Biochemist: The site on this Phytoplasma thioredoxin mixes exposed aromatic and aliphatic side chains with charged and polar ones. How does a small helical binder cover the greasy parts while accommodating their polar neighbours?

The target sequence is: MSTNKIINYQGQDFKDFINQKGLVLVDFFANWCGPCRKLAPILNELSQSEQGVVIAKVDIDEFRQLAIDHQVTHFPTLVLYKNQQEVARQVGFLEKPALLSFLKAHK

The starting minibinder, of 75 residues, is: MSDAELDRVERRIRRAIRRRDVDRALQLLFGFYERLGKEGPPTRREKRLLYRIERMFRENGFLEEAMSVRQFLEQ

This is the structural model for those sequences.
Amino acid sequence: MSTNKIINYQGQDFKDFINQKGLVLVDFFANWCGPCRKLAPILNELSQSEQGVVIAKVDIDEFRQLAIDHQVTHFPTLVLYKNQQEVARQVGFLEKPALLSFLKAHK
Amino acid sequence: MSDAELDRVERRIRRAIRRRDVDRALQLLFGFYERLGKEGPPTRREKRLLYRIERMFRENGFLEEAMSVRQFLEQ
């Protein structure tokens, strides 16, 4: 079984970044954020086990204005995209079961 | 951070909030957070400034931004 990859935002056109088949779960995170560090291993697990979703990350210490433009003021914030449109968001840390339920509601 | 640096952060954030330039206020705040994260736990003086920034946002009707400062203080 090959290991899925988490894609990291690199400054490209954001519409292109979220232009993936199926769901895209974007984690807006900050390096100073403790709950963000707790979420990282959960996202790694999901990237390997969950089909139909691409896990993506935005480092807001590099891309502050992107977070501000998306009205993200709490970290972490998870934004779920389908067909390049935001369909849901979750503010704050979620344990894996709650995160799976969040994804399932939109598959 | 030095007292002079903290005074400068406070002045700039207060000015941005008074002008209702929330984008600028958040840029300054996130920069302050990044700086604090490199130093270890915030000092008492740094925490007092964060409480004042929270109040500035709240008193000017920027309630989500005020809550985000509380989140930082409570992590």

Structural biologist: It begins with two helices against the site. From binder helix 2, Leu26 and Phe30 lie against target Ile68, Tyr33 meets target Trp32, Asp23 and Gln27 hydrogen-bond to target Gln65, and Glu34 pairs with target Arg64. From helix 4, Ser68, Gln71 and Phe72 rest on the target's Thr73, His74 and Trp32, respectively. All the structures and changes in binding here are computed predictions, not experimental observations.

Biochemist: Each step mutates the best design so far, the parent. What does E64K do to the starting design?

Structural biologist: It makes a poorer predicted binder. Binder Glu64, in helix 4, only grazes target Thr73 and His74. Lysine reverses the charge and gains a hydrogen bond to the backbone of target Gln71, so the contacts alone don't explain the decline.

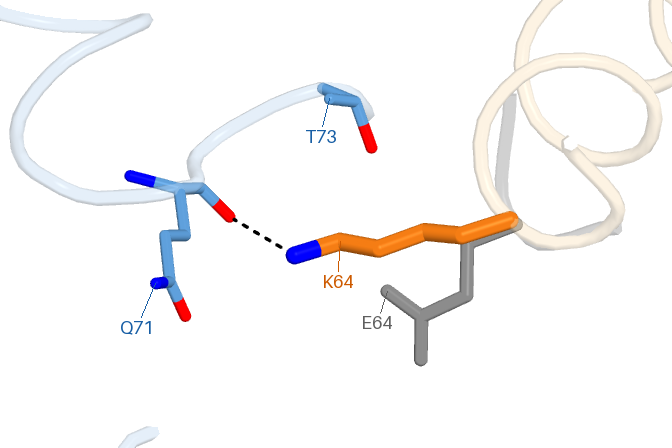
E64K beside target Gln71 and Thr73, with the old side chain in gray, the new one in orange and target residues in blue. Each close-up shows one of several predicted models, with close polar atoms joined by dashes; only those that persist from model to model count as bonds in the text.

Biochemist: What about G31Q, in helix 2?

Structural biologist: That is also a poorer predicted binder. Binder Gly31 hardly reaches target Arg64, whereas glutamine lies against it. Confining a flexible polar side chain there may cost more than the added contact returns.

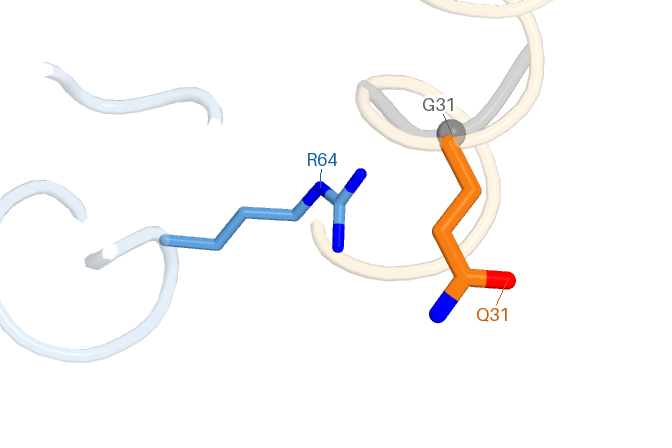
G31Q shown with target Arg64.

Biochemist: And E64V, which removes the charge at that position?

Structural biologist: The result is a much poorer predicted binder. The glutamate's faint contacts with target Thr73 and His74 give way to a complex that can't be placed reliably. Since lysine also loses ground, the acid may matter in a way its contacts don't show, and valine's low helix propensity could add to the cost.

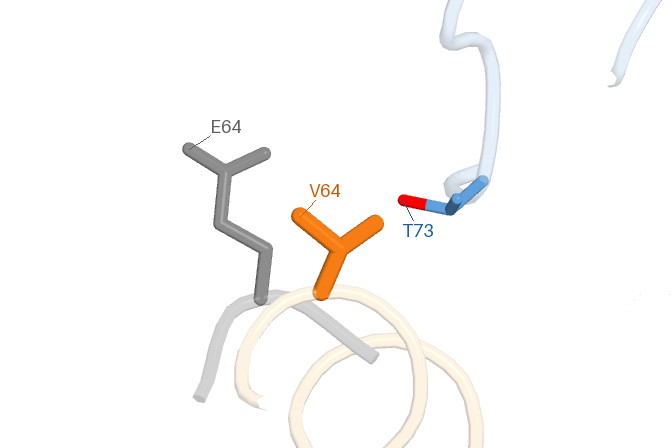
E64V laid onto the parent's pose, near target Thr73.

Biochemist: How does G37Y fare?

Structural biologist: It is about as good a predicted binder as the parent. Binder Gly37, in helix 2, just brushes target Trp32. Tyrosine lies against target Asn31 and Trp32 and hydrogen-bonds to the Asn31 backbone. Those extra contacts bring no clear benefit, so glycine stays.

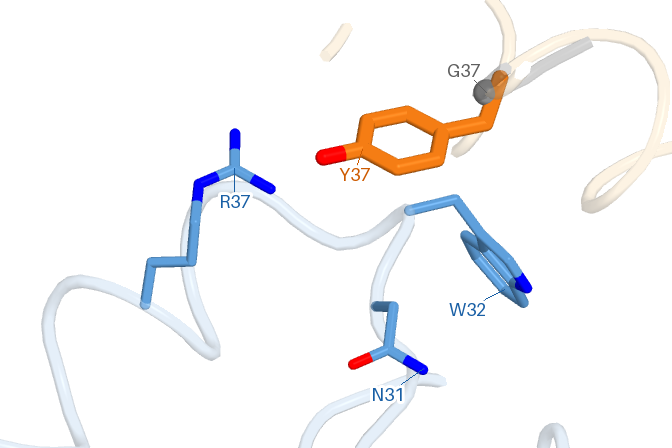
G37Y with target Asn31, Trp32 and Arg37.

Biochemist: Back in helix 4, what happens with S68H?

Structural biologist: It gives a far poorer predicted binder. The small binder Ser68 sits against target Thr73, and with histidine there is no dependable binding arrangement. The ring may need more room than this spot offers.

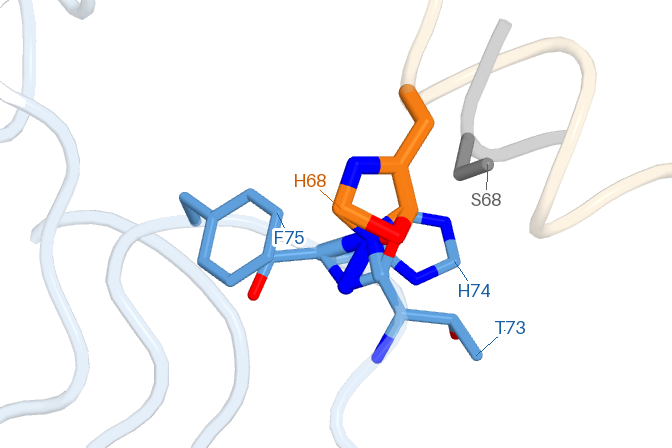
S68H beside target Thr73, His74 and Phe75.

Biochemist: And S68Y at the same position?

Structural biologist: Again a much poorer predicted binder. Tyrosine keeps a hydroxyl but carries it far beyond where serine meets target Thr73. Its contacts can't be trusted because the placement is uncertain, though both substitutions are consistent with crowding against the target loop.

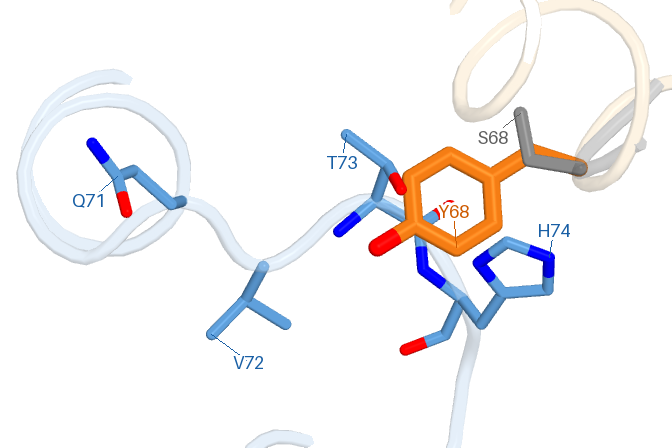
S68Y laid onto the parent's pose, with target Gln71, Val72, Thr73 and His74.

Biochemist: Y33F takes a hydroxyl off a ring in helix 2. What follows?

Structural biologist: A much better predicted binder, which becomes the parent. Binder Phe33 rests on target Trp32 as the tyrosine does, and the contact changes appear elsewhere. Binder Met67 now meets target His74 and binder Gln75 reaches Trp32, while binder Ser68 loses its packing against target Thr73. A hydroxyl is costly to shield from water unless it finds a partner, so removing it plausibly lets the binder settle more comfortably around the indole.

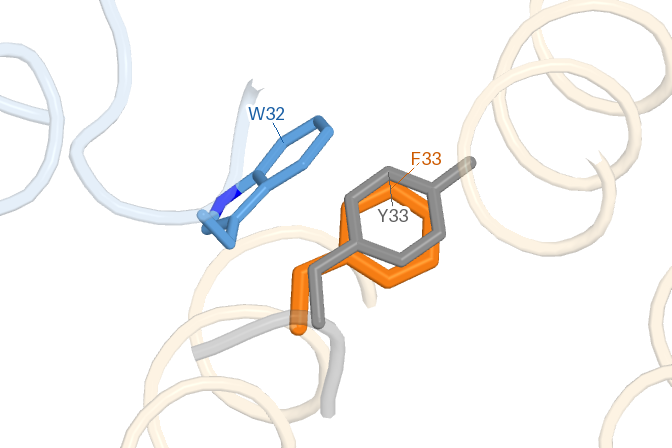
Y33F next to target Trp32.

Biochemist: With Phe33 in place, what does F72M do?

Structural biologist: That variant is a far poorer predicted binder. Methionine in helix 4 still touches target Trp32, but the new contacts of binder Met67 and Gln75 disappear, as does the hydrogen bond from binder Asp23 to target Gln65. I infer that the rigid phenyl ring seats the wider interface in a way a flexible chain cannot.

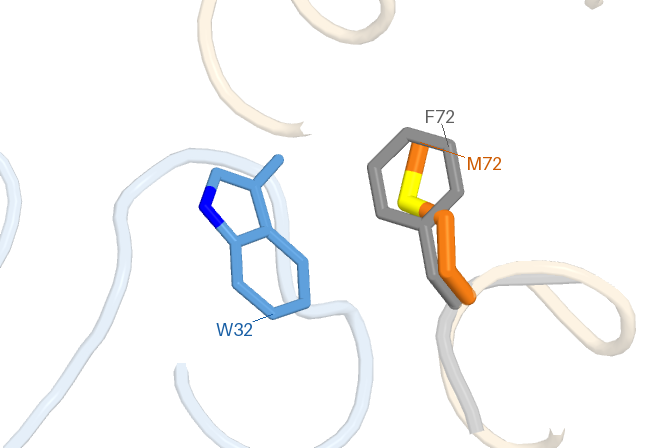
F72M shown with target Trp32.

Biochemist: What comes of G37L?

Structural biologist: A much poorer predicted binder. Where glycine lightly touches target Trp32, leucine leaves the docking unresolved. Size alone is an inadequate explanation, because tyrosine is tolerated here in the starting design. Leucine's branched shape or the changed parent could be responsible.

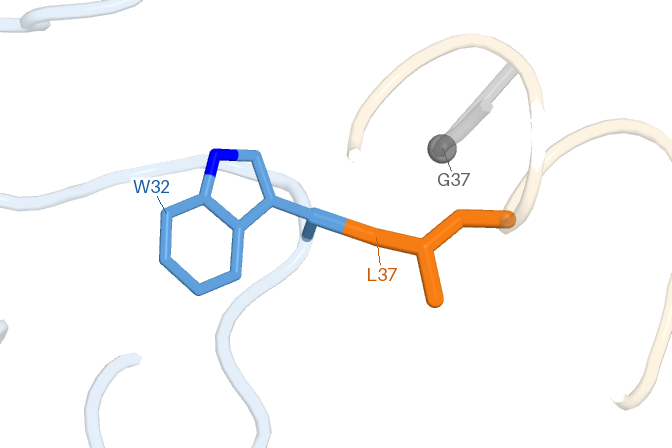
G37L near target Trp32.

Biochemist: How does E64V behave now that the parent carries Y33F?

Structural biologist: It is still a far poorer predicted binder. Glutamate remains at the fringe of target Thr73 and His74, and valine again yields no trustworthy complex. A residue with so little contact is not necessarily free to change.

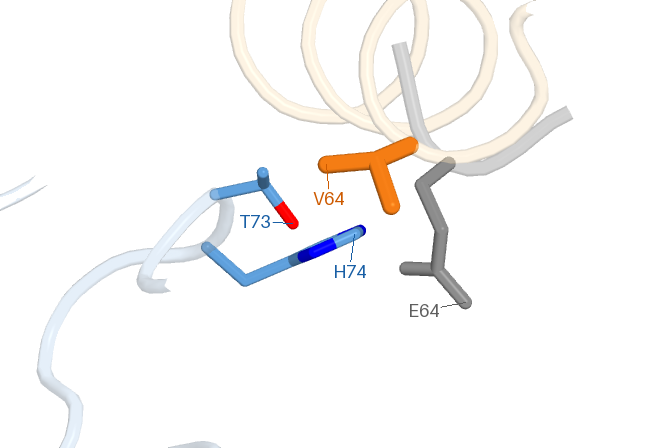
E64V laid onto the parent's pose, beside target Thr73 and His74.

Biochemist: Q27E swaps an amide for an acid in helix 2. What is the effect?

Structural biologist: The design becomes a poorer predicted binder. Binder Gln27 lies against target Arg64 and Ile68 and hydrogen-bonds to target Gln65. Glutamate scarcely touches the first two and loses that bond, and binder Asp23 loses its own bond to Gln65. Despite the nearby arginine, a carboxylate probably prefers water to the surface of an isoleucine.

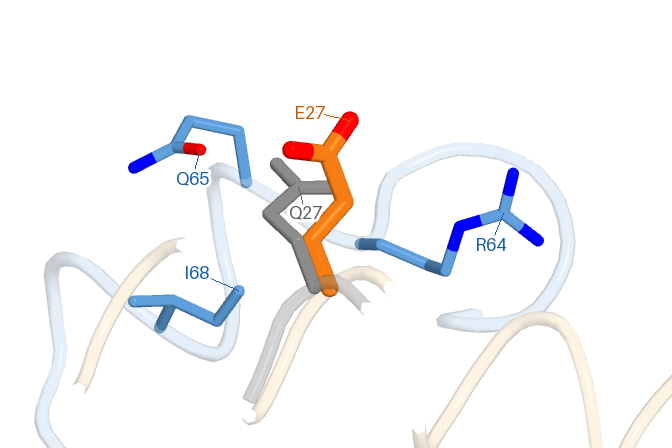
Q27E with target Arg64, Gln65 and Ile68.

Biochemist: And E34A, further along that helix?

Structural biologist: It is a better predicted binder and is carried forward with Y33F. Binder Glu34 forms a salt bridge with target Arg64 but also sits against target Asp61, a like charge. Alanine gives up the bridge and keeps contact with Asp61. Binder Gln71 also gains contact with target Trp32, while binder Met67 leaves target His74. Relief from repulsion seems to outweigh the lost ion pair.

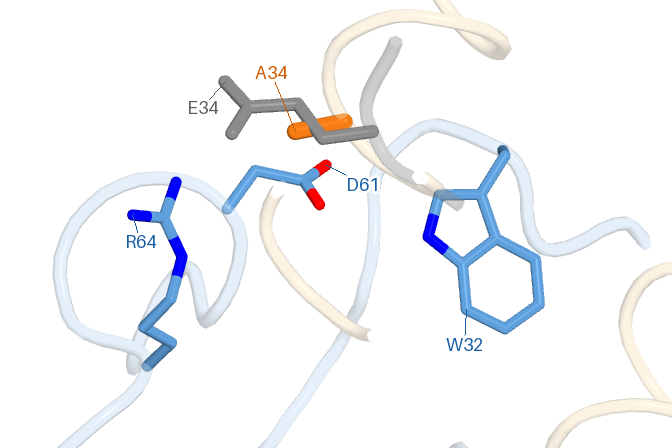
E34A among target Trp32, Asp61 and Arg64.

Biochemist: What does the charge reversal E39R do to this parent?

Structural biologist: It leaves an essentially equivalent predicted binder. Binder position 39 is in a loop, and neither glutamate nor arginine makes a lasting contact with the target, which probably explains the indifference. The mutation isn't kept.

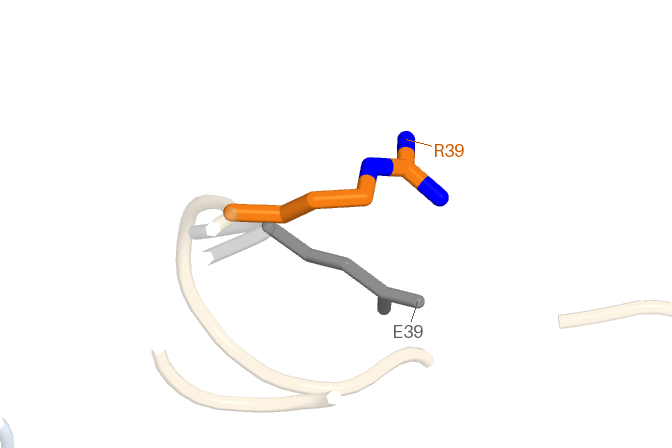
E39R, with no target residue close enough to be drawn.

Biochemist: How about F33W?

Structural biologist: That step produces a much poorer predicted binder. Phenylalanine fits against target Trp32, whereas the tryptophan variant has no convincing placement. Taken with the tyrosine result, this suggests a space suited to a plain phenyl ring, with little tolerance for extra bulk or polarity.

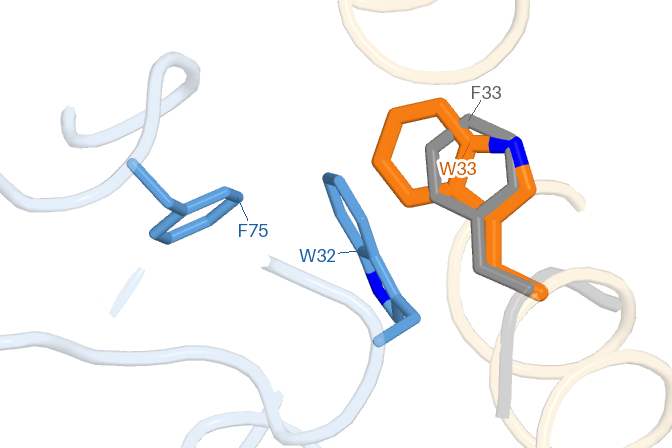
F33W beside target Trp32 and Phe75.

Biochemist: What happens with Q27Y?

Structural biologist: It yields a better predicted binder, and the mutation joins Y33F and E34A in the parent. Glutamine contacts target Ile68 and hydrogen-bonds to target Gln65. Tyrosine gives up that bond, keeps Ile68, and lies along target Arg64, making hydrogen bonds to it that include one from the binder backbone. Binder Leu26 loses touch with target Thr73. The ring probably suits the nonpolar surface formed by the isoleucine and the arginine's stem, where glutamate makes little contact.

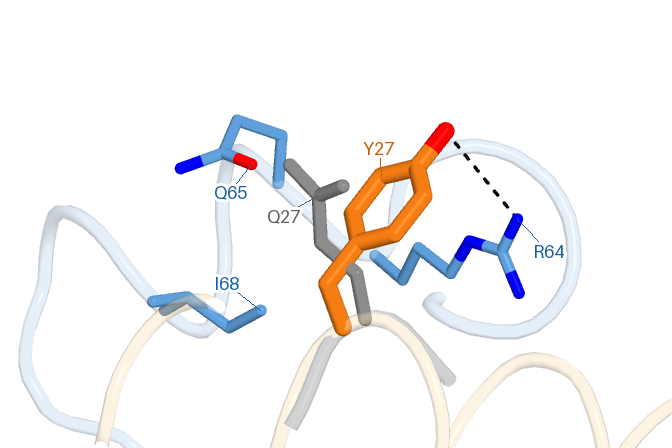
Q27Y with target Arg64, Gln65 and Ile68.

Biochemist: And S68Y on this background?

Structural biologist: It remains a far poorer predicted binder. In this parent, binder Ser68 hydrogen-bonds to the backbone of target Thr73, and tyrosine again leaves the complex uncertain. Such a close approach to the main chain likely leaves no room for a ring.

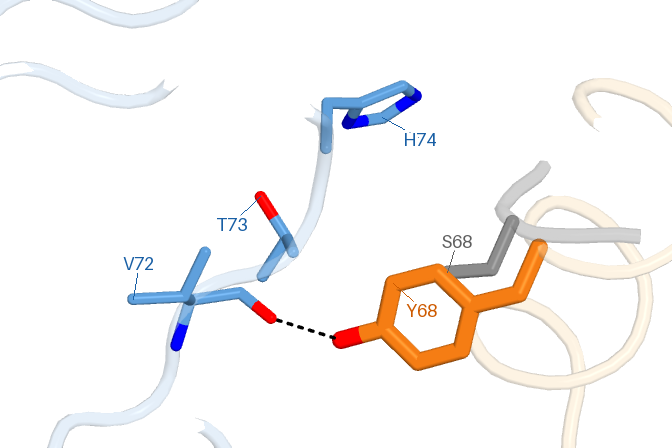
S68Y near target Val72, Thr73 and His74.

Biochemist: Which design comes out best overall?

Structural biologist: The one carrying Y33F+E34A+Q27Y. It is a much better predicted binder than the start, and its interface is modelled with confidence.

Its sequence is: MSDAELDRVERRIRRAIRRRDVDRALYLLFGFFARLGKEGPPTRREKRLLYRIERMFRENGFLEEAMSVRQFLEQ

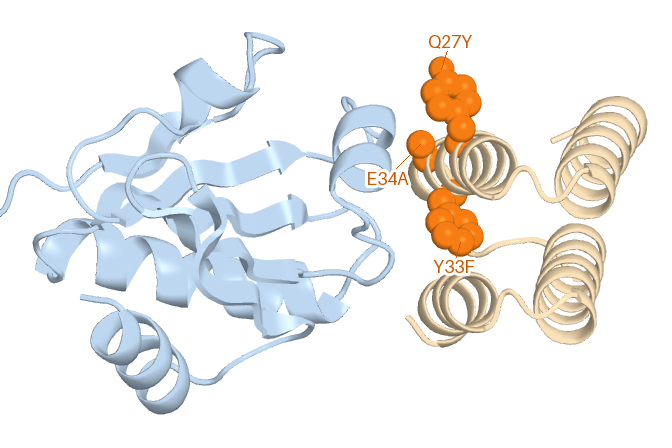
The whole final complex, with the target in pale blue, the binder in pale orange and the side chains that differ from the start as orange spheres.

Biochemist: So what does this target want from a binder?

Structural biologist: The predictions favor aromatic cover over two patches. Around target Trp32, they favor phenylalanine at binder positions 33 and 72. Binder Gln71 and Gln75 also touch that tryptophan, and Gln71 hydrogen-bonds to target His74 and the backbone of target Phe75. Over target Arg64 and Ile68, they favor binder Tyr27 alongside Phe30, with binder Asp23 and Leu26 also meeting Ile68. The roles of binder positions 23, 26, 30, 71 and 75 rest on modelled contacts alone, since no step changes them.

Elsewhere on the binder, they favor small residues: an uncharged Ala34 facing target Asp61, Ser68 against the backbone of target Thr73, and glycine at 31. They also favor keeping binder Glu64, slight as its contacts are. They disfavor an acid at 27 or 34, tyrosine or tryptophan at 33, leucine at 37, a ring at 68 and methionine at 72.